The target was a bacterial enzyme, 3-aminobutyryl-CoA ammonia lyase. Its binding site spanned a helix and neighbouring strands, where hydrophobic side chains lay among a few charged ones.

Target sequence: MAPRRYQVTHRVRMGQSDAHYDGDLVDGARILALFGDVATDLLIQSDGDEGLFRAYASVEFLAPVRAGDFLEVEGEITRFGKSSREMRFEARKVIEAERGSDPPGRARVLKRPILVCRAVGTCVVLGGGKRSKSELCRKKY

Starting binder, a helical minibinder of 67 residues: GREELIEQFRELLRRAREHGASEALIGVIEQFLAFAEYTRDDSEAELDAIRRNLNIMTSFVRFEIAQ

Structure prediction before any mutation:
Amino acid sequence: MAPRRYQVTHRVRMGQSDAHYDGDLVDGARILALFGDVATDLLIQSDGDEGLFRAYASVEFLAPVRAGDFLEVEGEITRFGKSSREMRFEARKVIEAERGSDPPGRARVLKRPILVCRAVGTCVVLGGGKRSKSELCRKKY
Amino acid sequence: GREELIEQFRELLRRAREHGASEALIGVIEQFLAFAEYTRDDSEAELDAIRRNLNIMTSFVRFEIAQ
């Protein structure tokens, strides 16, 4: 019998607060934060627990992201270990802001989404229900 | 050991906050710090994972400071 597939997709707008300096560029750290959110969503679906993000095996930044862009951020659990969950992540630009438009605010829905970041990582779930959700959420801050 | 790596993460986090790093970067650093603090596994494989995370986050902090 095939194992249950766990996959989620988040659509997120890149706001001006996500951009730092020249060209309204969004730092790769924002993309990693979005993968973290997807990972938590997946772990809740699979295990009923927020878990911990252990490590990335690989991260590839493939195209720039700027304020005003919209991303679709996808994640999937690809392997179940005893307490580990291997995950694959992709972020794709689906709407691109037109820089320098007059008046500002023009954007284009991309005919073919652009892969901006790809990653593989592993999360862990703590066993035995030993920690409350609120304790884990506080530590995340 | 793991405790030494935790202290290096905490110092990186302190430095990032002092320089006004983005909330996204701070959050990712805190996410990896939580793993280092709550794992009970001091095997070389786990220490290597924590060490790799620290190296990656250090690169991000250096990049943001240089902006």
């Amino acid at each position: 019998m095939a194992p249950r597939r766990y996959q989620v997709t988040h659509r997120v707008r890149m706001g001006q607060s996500d951009a730092h300096y020249d060209g309204d560029l969004v730092d790769g750290a924002r993309i990693l934060a979005l993968f973290g959110d997807v990972a938590t969503d997946l772990l809740i679906q699979s295990d009923g627990d927020e878990g911990l993000f252990r490590a990335y095996a690989s991260v590839e930044f493939l195209a720039p992201v700027r304020a005003g862009d919209f991303l679709e951020v996808e994640g999937e659990i690809t392997r179940f270990g005893k307490s580990s969950r291997e995950m694959r992540f992709e972020a794709r630009k689906v709407i691109e802001a037109e820089r320098g438009s007059d008046p500002p605010g023009r954007a284009r829905v991309l005919k073919r989404p652009i892969l901006v970041c790809r990653a593989v990582g592993t999360c862990v779930v703590l066993g035995g229900g030993k920690r409350s959700k609120s304790e884990l959420c506080r530590k995340k801050y | 050991g793991r405790e030494e790596l935790i202290e290096q993460f905490r110092e990186l986090l302190r430095r990032a906050r002092e320089h006004g790093a983005s909330e996204a970067l701070i959050g990712v650093i805190e996410q990896f710090l939580a793993f280092a603090e709550y794992t009970r596994d001091d095997s070389e494989a786990e220490l290597d994972a924590i060490r790799r995370n620290l190296n990656i986050m250090t690169s991000f902090v250096r990049f943001e400071i240089a902006q």

Binder helix 2 laid Ala24, Leu25 and Val28 against the target helix, and Gln31, Phe32 and Phe35 against the strands. From binder helix 3, Phe60 reached both elements, while Glu46 and Asn53 engaged target Arg54.

All structures and binding effects described here were computed, and none was measured in a laboratory. Each round made substitutions in the template, the best binder up to that point.

## Round 1

Tyr38Val and Phe60Met sent computed binding sharply down. Val38, like the tyrosine, only grazed the target, and Met60 kept the ring's contacts with target Gly28, Ala29, Leu32 and Phe61. A flexible chain may have filled that site less well, but the contacts, which included new hydrogen bonds elsewhere, did not explain the loss.

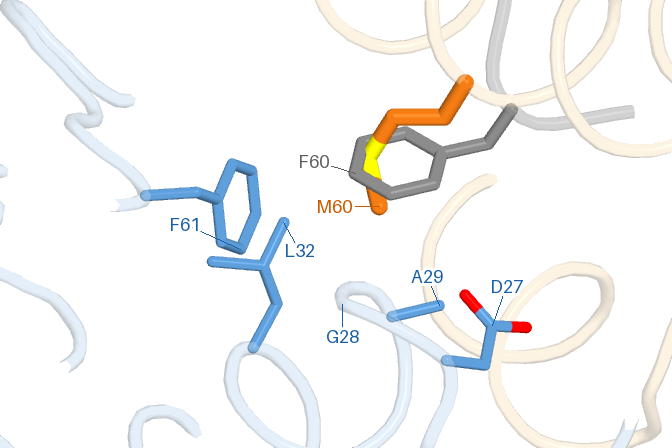
Phe60Met, with the old side chain gray, the new one orange, and target Gly28, Ala29, Leu32 and Phe61 blue. These views use one predicted model apiece and draw its polar contacts as dashes; a bond that most other predictions lack is treated as absent in the text.

## Round 2

Glu30Leu and Phe63Ser left predicted binding about the same, and the template stayed. Binder position 30, previously without a steady partner, now met target Tyr141, while position 63 had no lasting contact before or after. The added hydrophobic contact brought no evident benefit.

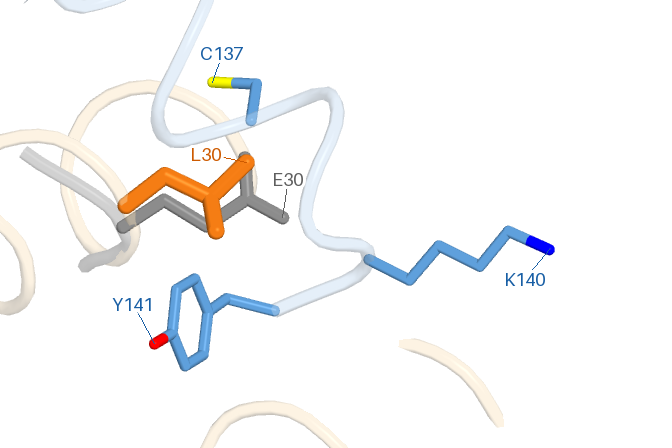
Glu30Leu with target Cys137, Lys140 and Tyr141.

## Round 3

With Phe35Met and Glu46His, the design was far less likely to bind, by the model, and could not be placed reliably. Phe35 had rested on target Leu52, Arg54 and Val124, and Glu46 had formed a salt bridge with that arginine. Removing both ring and negative charge probably undermined this patch.

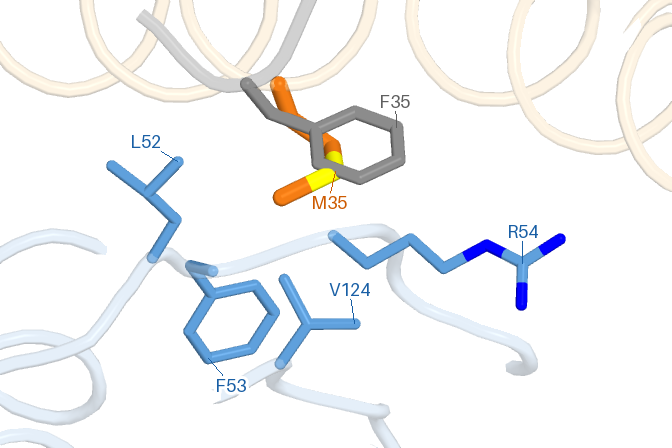
Phe35Met with target Leu52, Phe53, Arg54 and Val124.

## Round 4

Ser22Gly and Glu30Gln made little difference to computed binding and were not kept. Glycine only brushed target His20, against which the serine had packed, and position 30 still lacked a steady partner. The serine's contact therefore seemed dispensable, although a new hydrogen bond from binder Glu64 to target Tyr21 may have compensated.

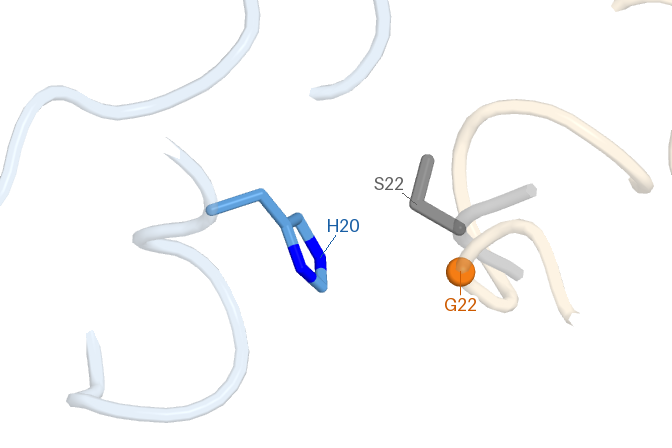
Ser22Gly beside target His20.

## Round 5

The variant carrying Ala24Trp and Phe60Trp was predicted to bind far worse, with no dependable bound structure. Ala24 had sat against target Arg30, and Phe60 against a patch including target Gly28 and Ala29. Such close approaches to a helix plausibly left too little room for tryptophan.

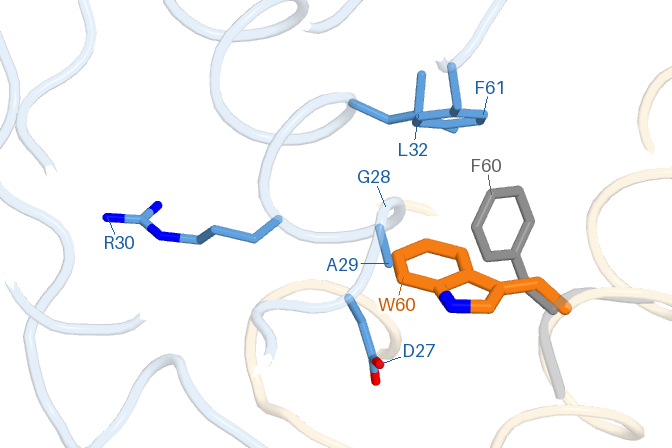
Phe60Trp laid onto the template's pose, with target Gly28, Ala29, Leu32 and Phe61.

## Round 6

After Ala34Trp and Ala49Trp, computed binding fell steeply, and the binder's position became uncertain. Ala34 had lightly touched target Leu52, and Ala49 target Arg54 and Ala55. Those light contacts apparently did not signal cavities that two large rings could fill.

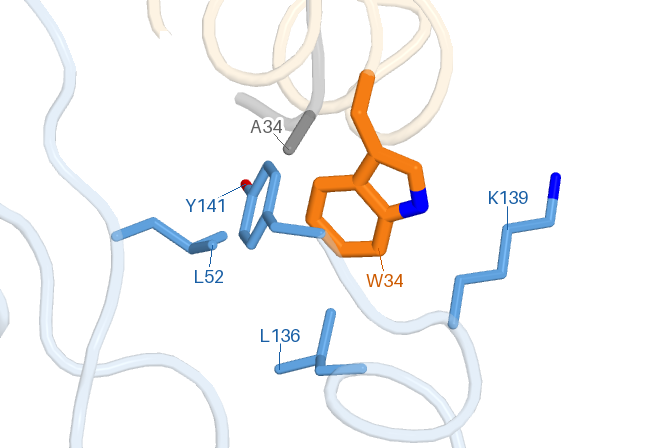
Ala34Trp with target Leu52, Leu136, Lys139 and Tyr141.

## Round 7

Ser22Phe and Phe32Pro made binding much less likely, by the model, which found no convincing complex. Ser22 had touched target His20, and Phe32 had lain against target Phe53 and Tyr56. Proline removed that aromatic surface and, lacking a backbone amide hydrogen, may also have distorted binder helix 2.

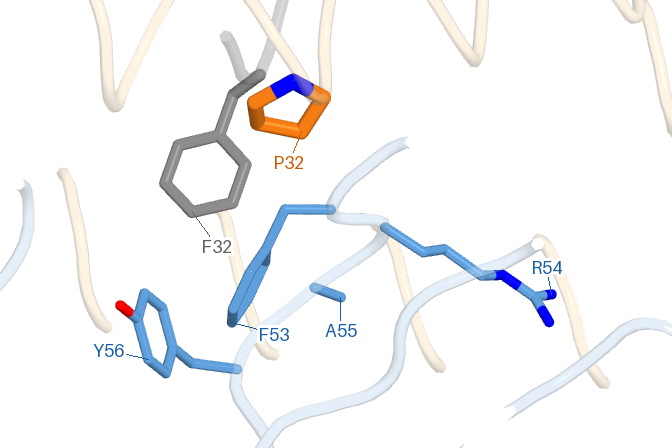
Phe32Pro with target Phe53, Arg54, Ala55 and Tyr56.

## Round 8

Phe32Met and Phe35Trp lowered computed binding. Trp35 retained the contacts with target Leu52, Arg54 and Val124. Met32 kept target Tyr56 but lost target Phe53, as did binder Gln31. Poorer coverage of that ring or the bulk of tryptophan could have been responsible.

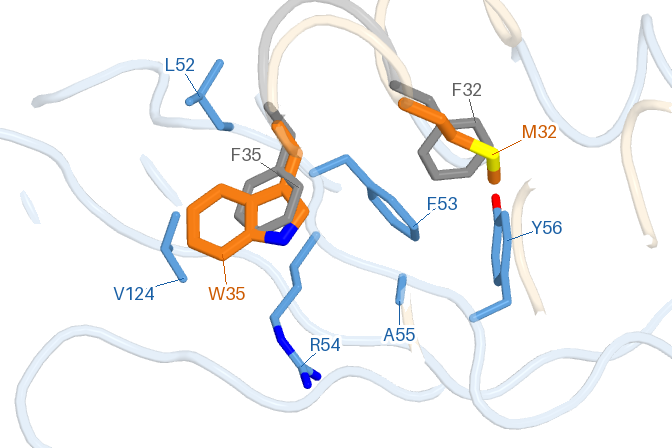
Phe35Trp and Phe32Met with target Leu52, Phe53, Arg54, Tyr56 and Val124.

## Round 9

Predicted binding was far worse with Phe32Asn and Glu46Thr, and no trustworthy arrangement emerged. A polar amide replaced the ring that had covered target Phe53 and Tyr56, while threonine could not supply the salt bridge to target Arg54. Either loss might have sufficed.

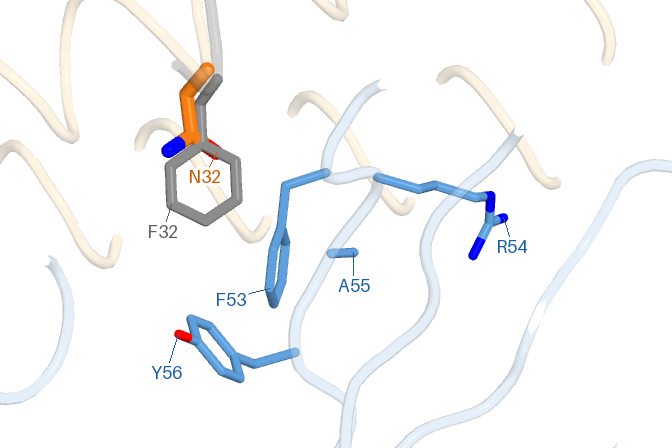
Phe32Asn superimposed on the template's pose, with target Phe53, Arg54, Ala55 and Tyr56.

## Round 10

Tyr38Glu and Ala49Tyr drove computed binding far down, leaving the binding geometry unresolved. Tyr38 had only skimmed target Leu52 and Arg131, and Ala49 target Arg54 and Ala55. As in round 6, a large ring at binder position 49 may have crowded the target strand, though neither round isolated it.

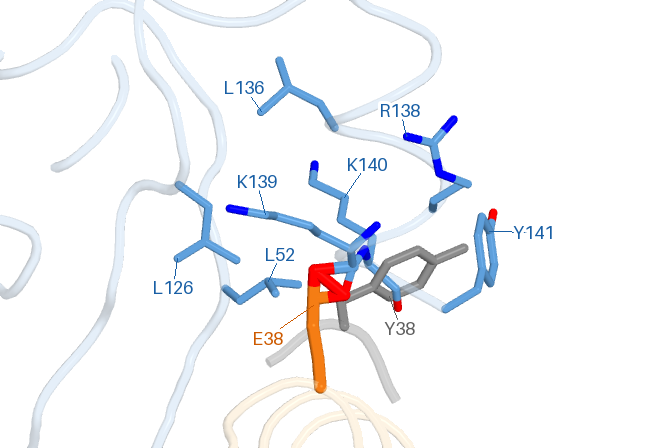
Tyr38Glu with target Leu52, Leu126, Arg138 and Lys139.

## Round 11

By the model, Ala24Leu and Glu64Leu left the design much less likely to bind, and it had no reliable placement. Glu64 had been near target Asp27, so removing its like charge might have been expected to help. Any such relief was outweighed, perhaps by leucine crowding target Arg30 where Ala24 had fitted.

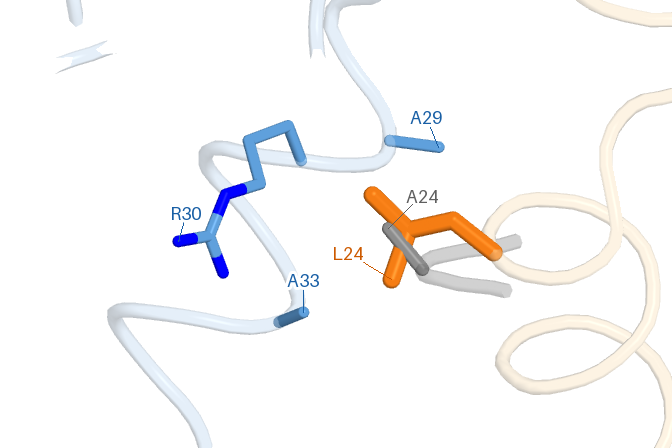
Ala24Leu with target Ala29, Arg30 and Ala33.

## Round 12

Glu30Gln and Phe32Ser produced a large drop in computed binding. Position 30 again made no stable contact, and Ser32 lost the packing against target Phe53 and Tyr56. Because Glu30Gln had been tolerated in round 4, the likelier cause was the small, polar serine leaving those rings uncovered.

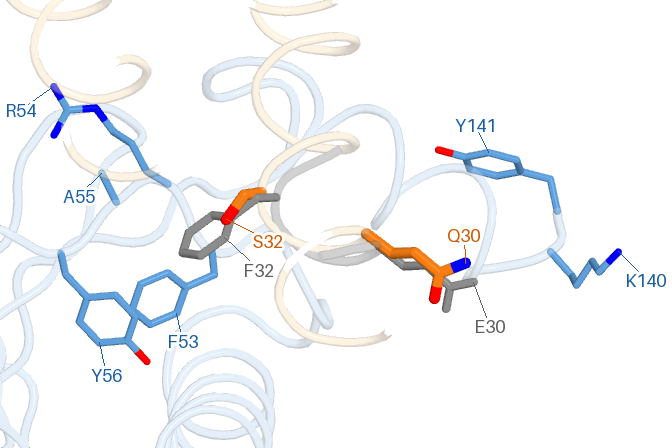
Phe32Ser and Glu30Gln with target Phe53, Tyr56, Lys140 and Tyr141.

## Round 13

With Gln31Met and Tyr38Phe, the binder was predicted to bind worse. Met31 lay against target Phe53 as the glutamine had, and Phe38 still grazed target Leu52 but no longer Arg131. Both substitutions removed polar groups, yet the small contact changes offered no clear explanation.

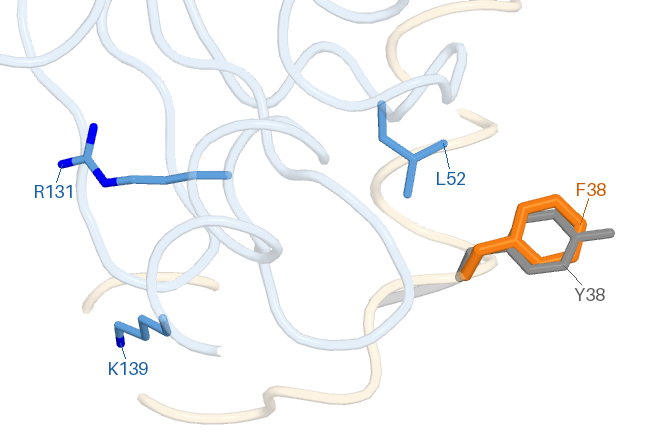
Tyr38Phe with target Leu52, Arg131 and Lys139.

## Round 14

Phe35Tyr and Arg40Asp raised computed binding, and both entered the template. Tyr35 preserved the ring's packing against target Leu52, Arg54 and Val124 while adding a hydroxyl. Elsewhere, binder Tyr38 gained contact with target Leu126, and binder Phe60 with target Asp27. Position 40, in a binder loop, had no steady partner in either form, although its charge reversal might have suited the target's basic residues. The two contributions could not be separated.

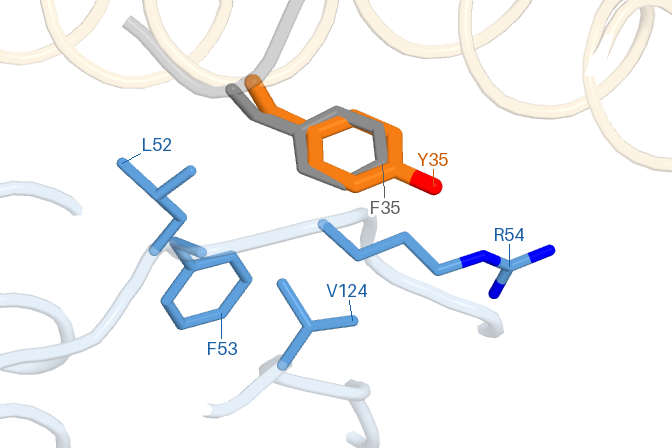
Phe35Tyr with target Leu52, Phe53, Arg54 and Val124.

## Round 15

Val28Ala and Tyr35His gave a design far less likely to bind than the new template, by the model, and no well-defined complex. Val28 had nestled against target Leu32 and Ala33, and Tyr35 against target Leu52, Arg54 and Val124. Smaller, less hydrophobic replacements probably weakened packing on helix and strands together.

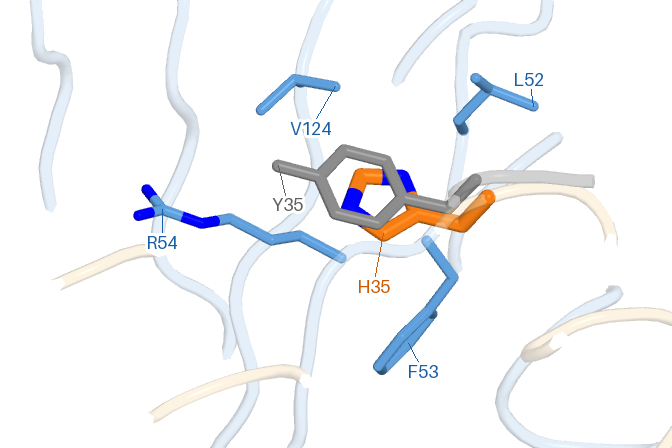
Tyr35His with target Leu52, Phe53, Arg54 and Val124.

## Round 16

Pairing Ala24Leu with Gln31Lys made predicted binding much worse and the docking uncertain. Ala24 had contacted target Arg30, while Gln31 in this template only brushed target Gly36 and Phe53. The result again suggested limited room at binder position 24, though lysine's charge beside a hydrophobic surface could also have hurt.

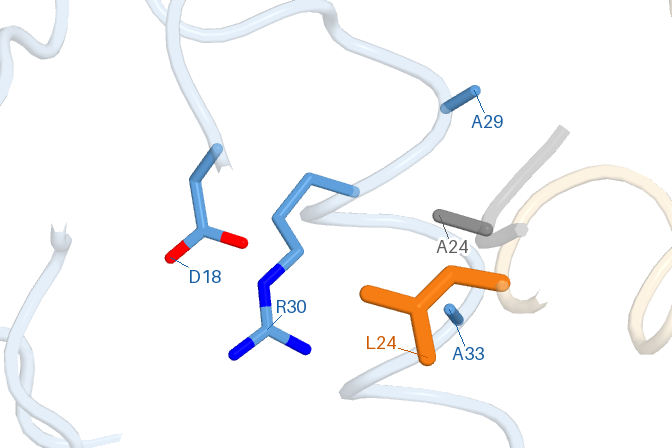
Ala24Leu with target Asp18, Ala29, Arg30 and Ala33.

## Round 17

With Ala24Ser and Phe32Leu, computed binding went up, and both were kept. Ser24 retained contact with target Arg30 and added Ala29. Binder Leu32 held on to target Phe53 but gave up Tyr56, the reverse of methionine in round 8, suggesting that Phe53 was the more valuable partner. Binder Phe60 lost its contact with target Asp27. Binder Asn53 gained a hydrogen bond to the backbone of target Tyr56, but that bond had also appeared in poorer variants and could not alone explain the gain. Neither substitution was tested separately.

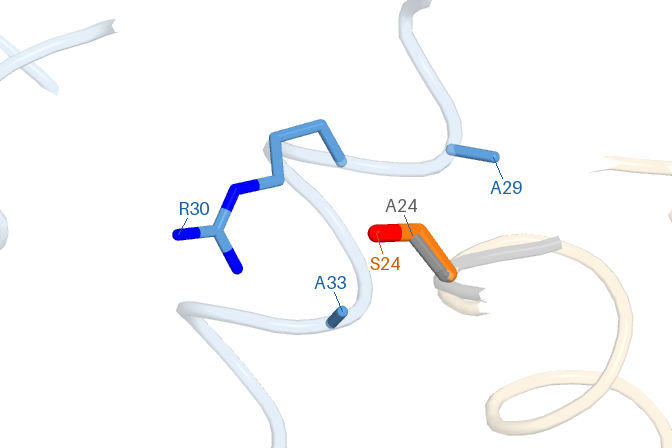
Ala24Ser with target Ala29, Arg30 and Ala33.

## The resulting design

The best design came from round 17 and carried Ala24Ser, Phe32Leu, Phe35Tyr and Arg40Asp. It was predicted to bind far better than the starting binder, with a confidently modelled interface.

Final sequence: GREELIEQFRELLRRAREHGASESLIGVIEQLLAYAEYTDDDSEAELDAIRRNLNIMTSFVRFEIAQ

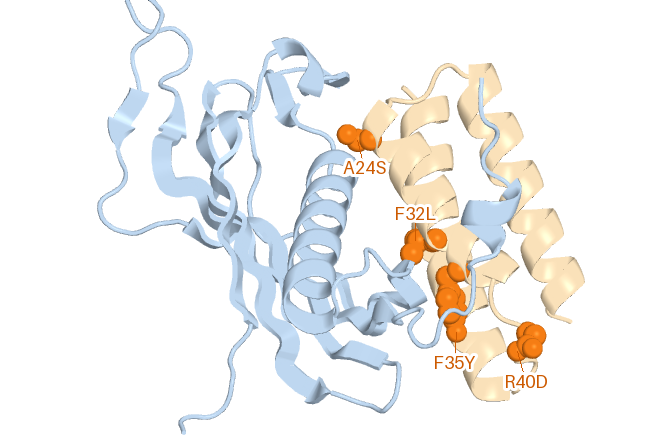
The final complex, with the target pale blue, the binder pale orange and the side chains that differ from the start as orange spheres.

## What the target wanted

Because substitutions came in pairs, preferences at single positions remained inferences. Against the target helix, the predictions favored a small residue, serine or alanine, at binder position 24, hydrophobic Leu25 and Val28 beside it, and phenylalanine at 60.

Over the strands, they favored leucine or phenylalanine at binder position 32 to cover target Phe53, and tyrosine or phenylalanine at 35 to meet target Leu52, Arg54 and Val124. The best binder also retained Gln31 and Tyr38 for packing, Glu46 for its salt bridge to target Arg54, and Asn53 for hydrogen bonds to the strand backbone. Its Asp40 lay outside the contact surface, and binder positions 22, 30 and 63 tolerated some change.

The predictions disfavored designs with bulky residues at binder positions 24, 34 or 49, proline or small polar residues at 32, or methionine or tryptophan in the places tried among 32, 35 and 60. Overall, they favored side chains closely matched in size and shape to the site over simply larger or more hydrophobic ones.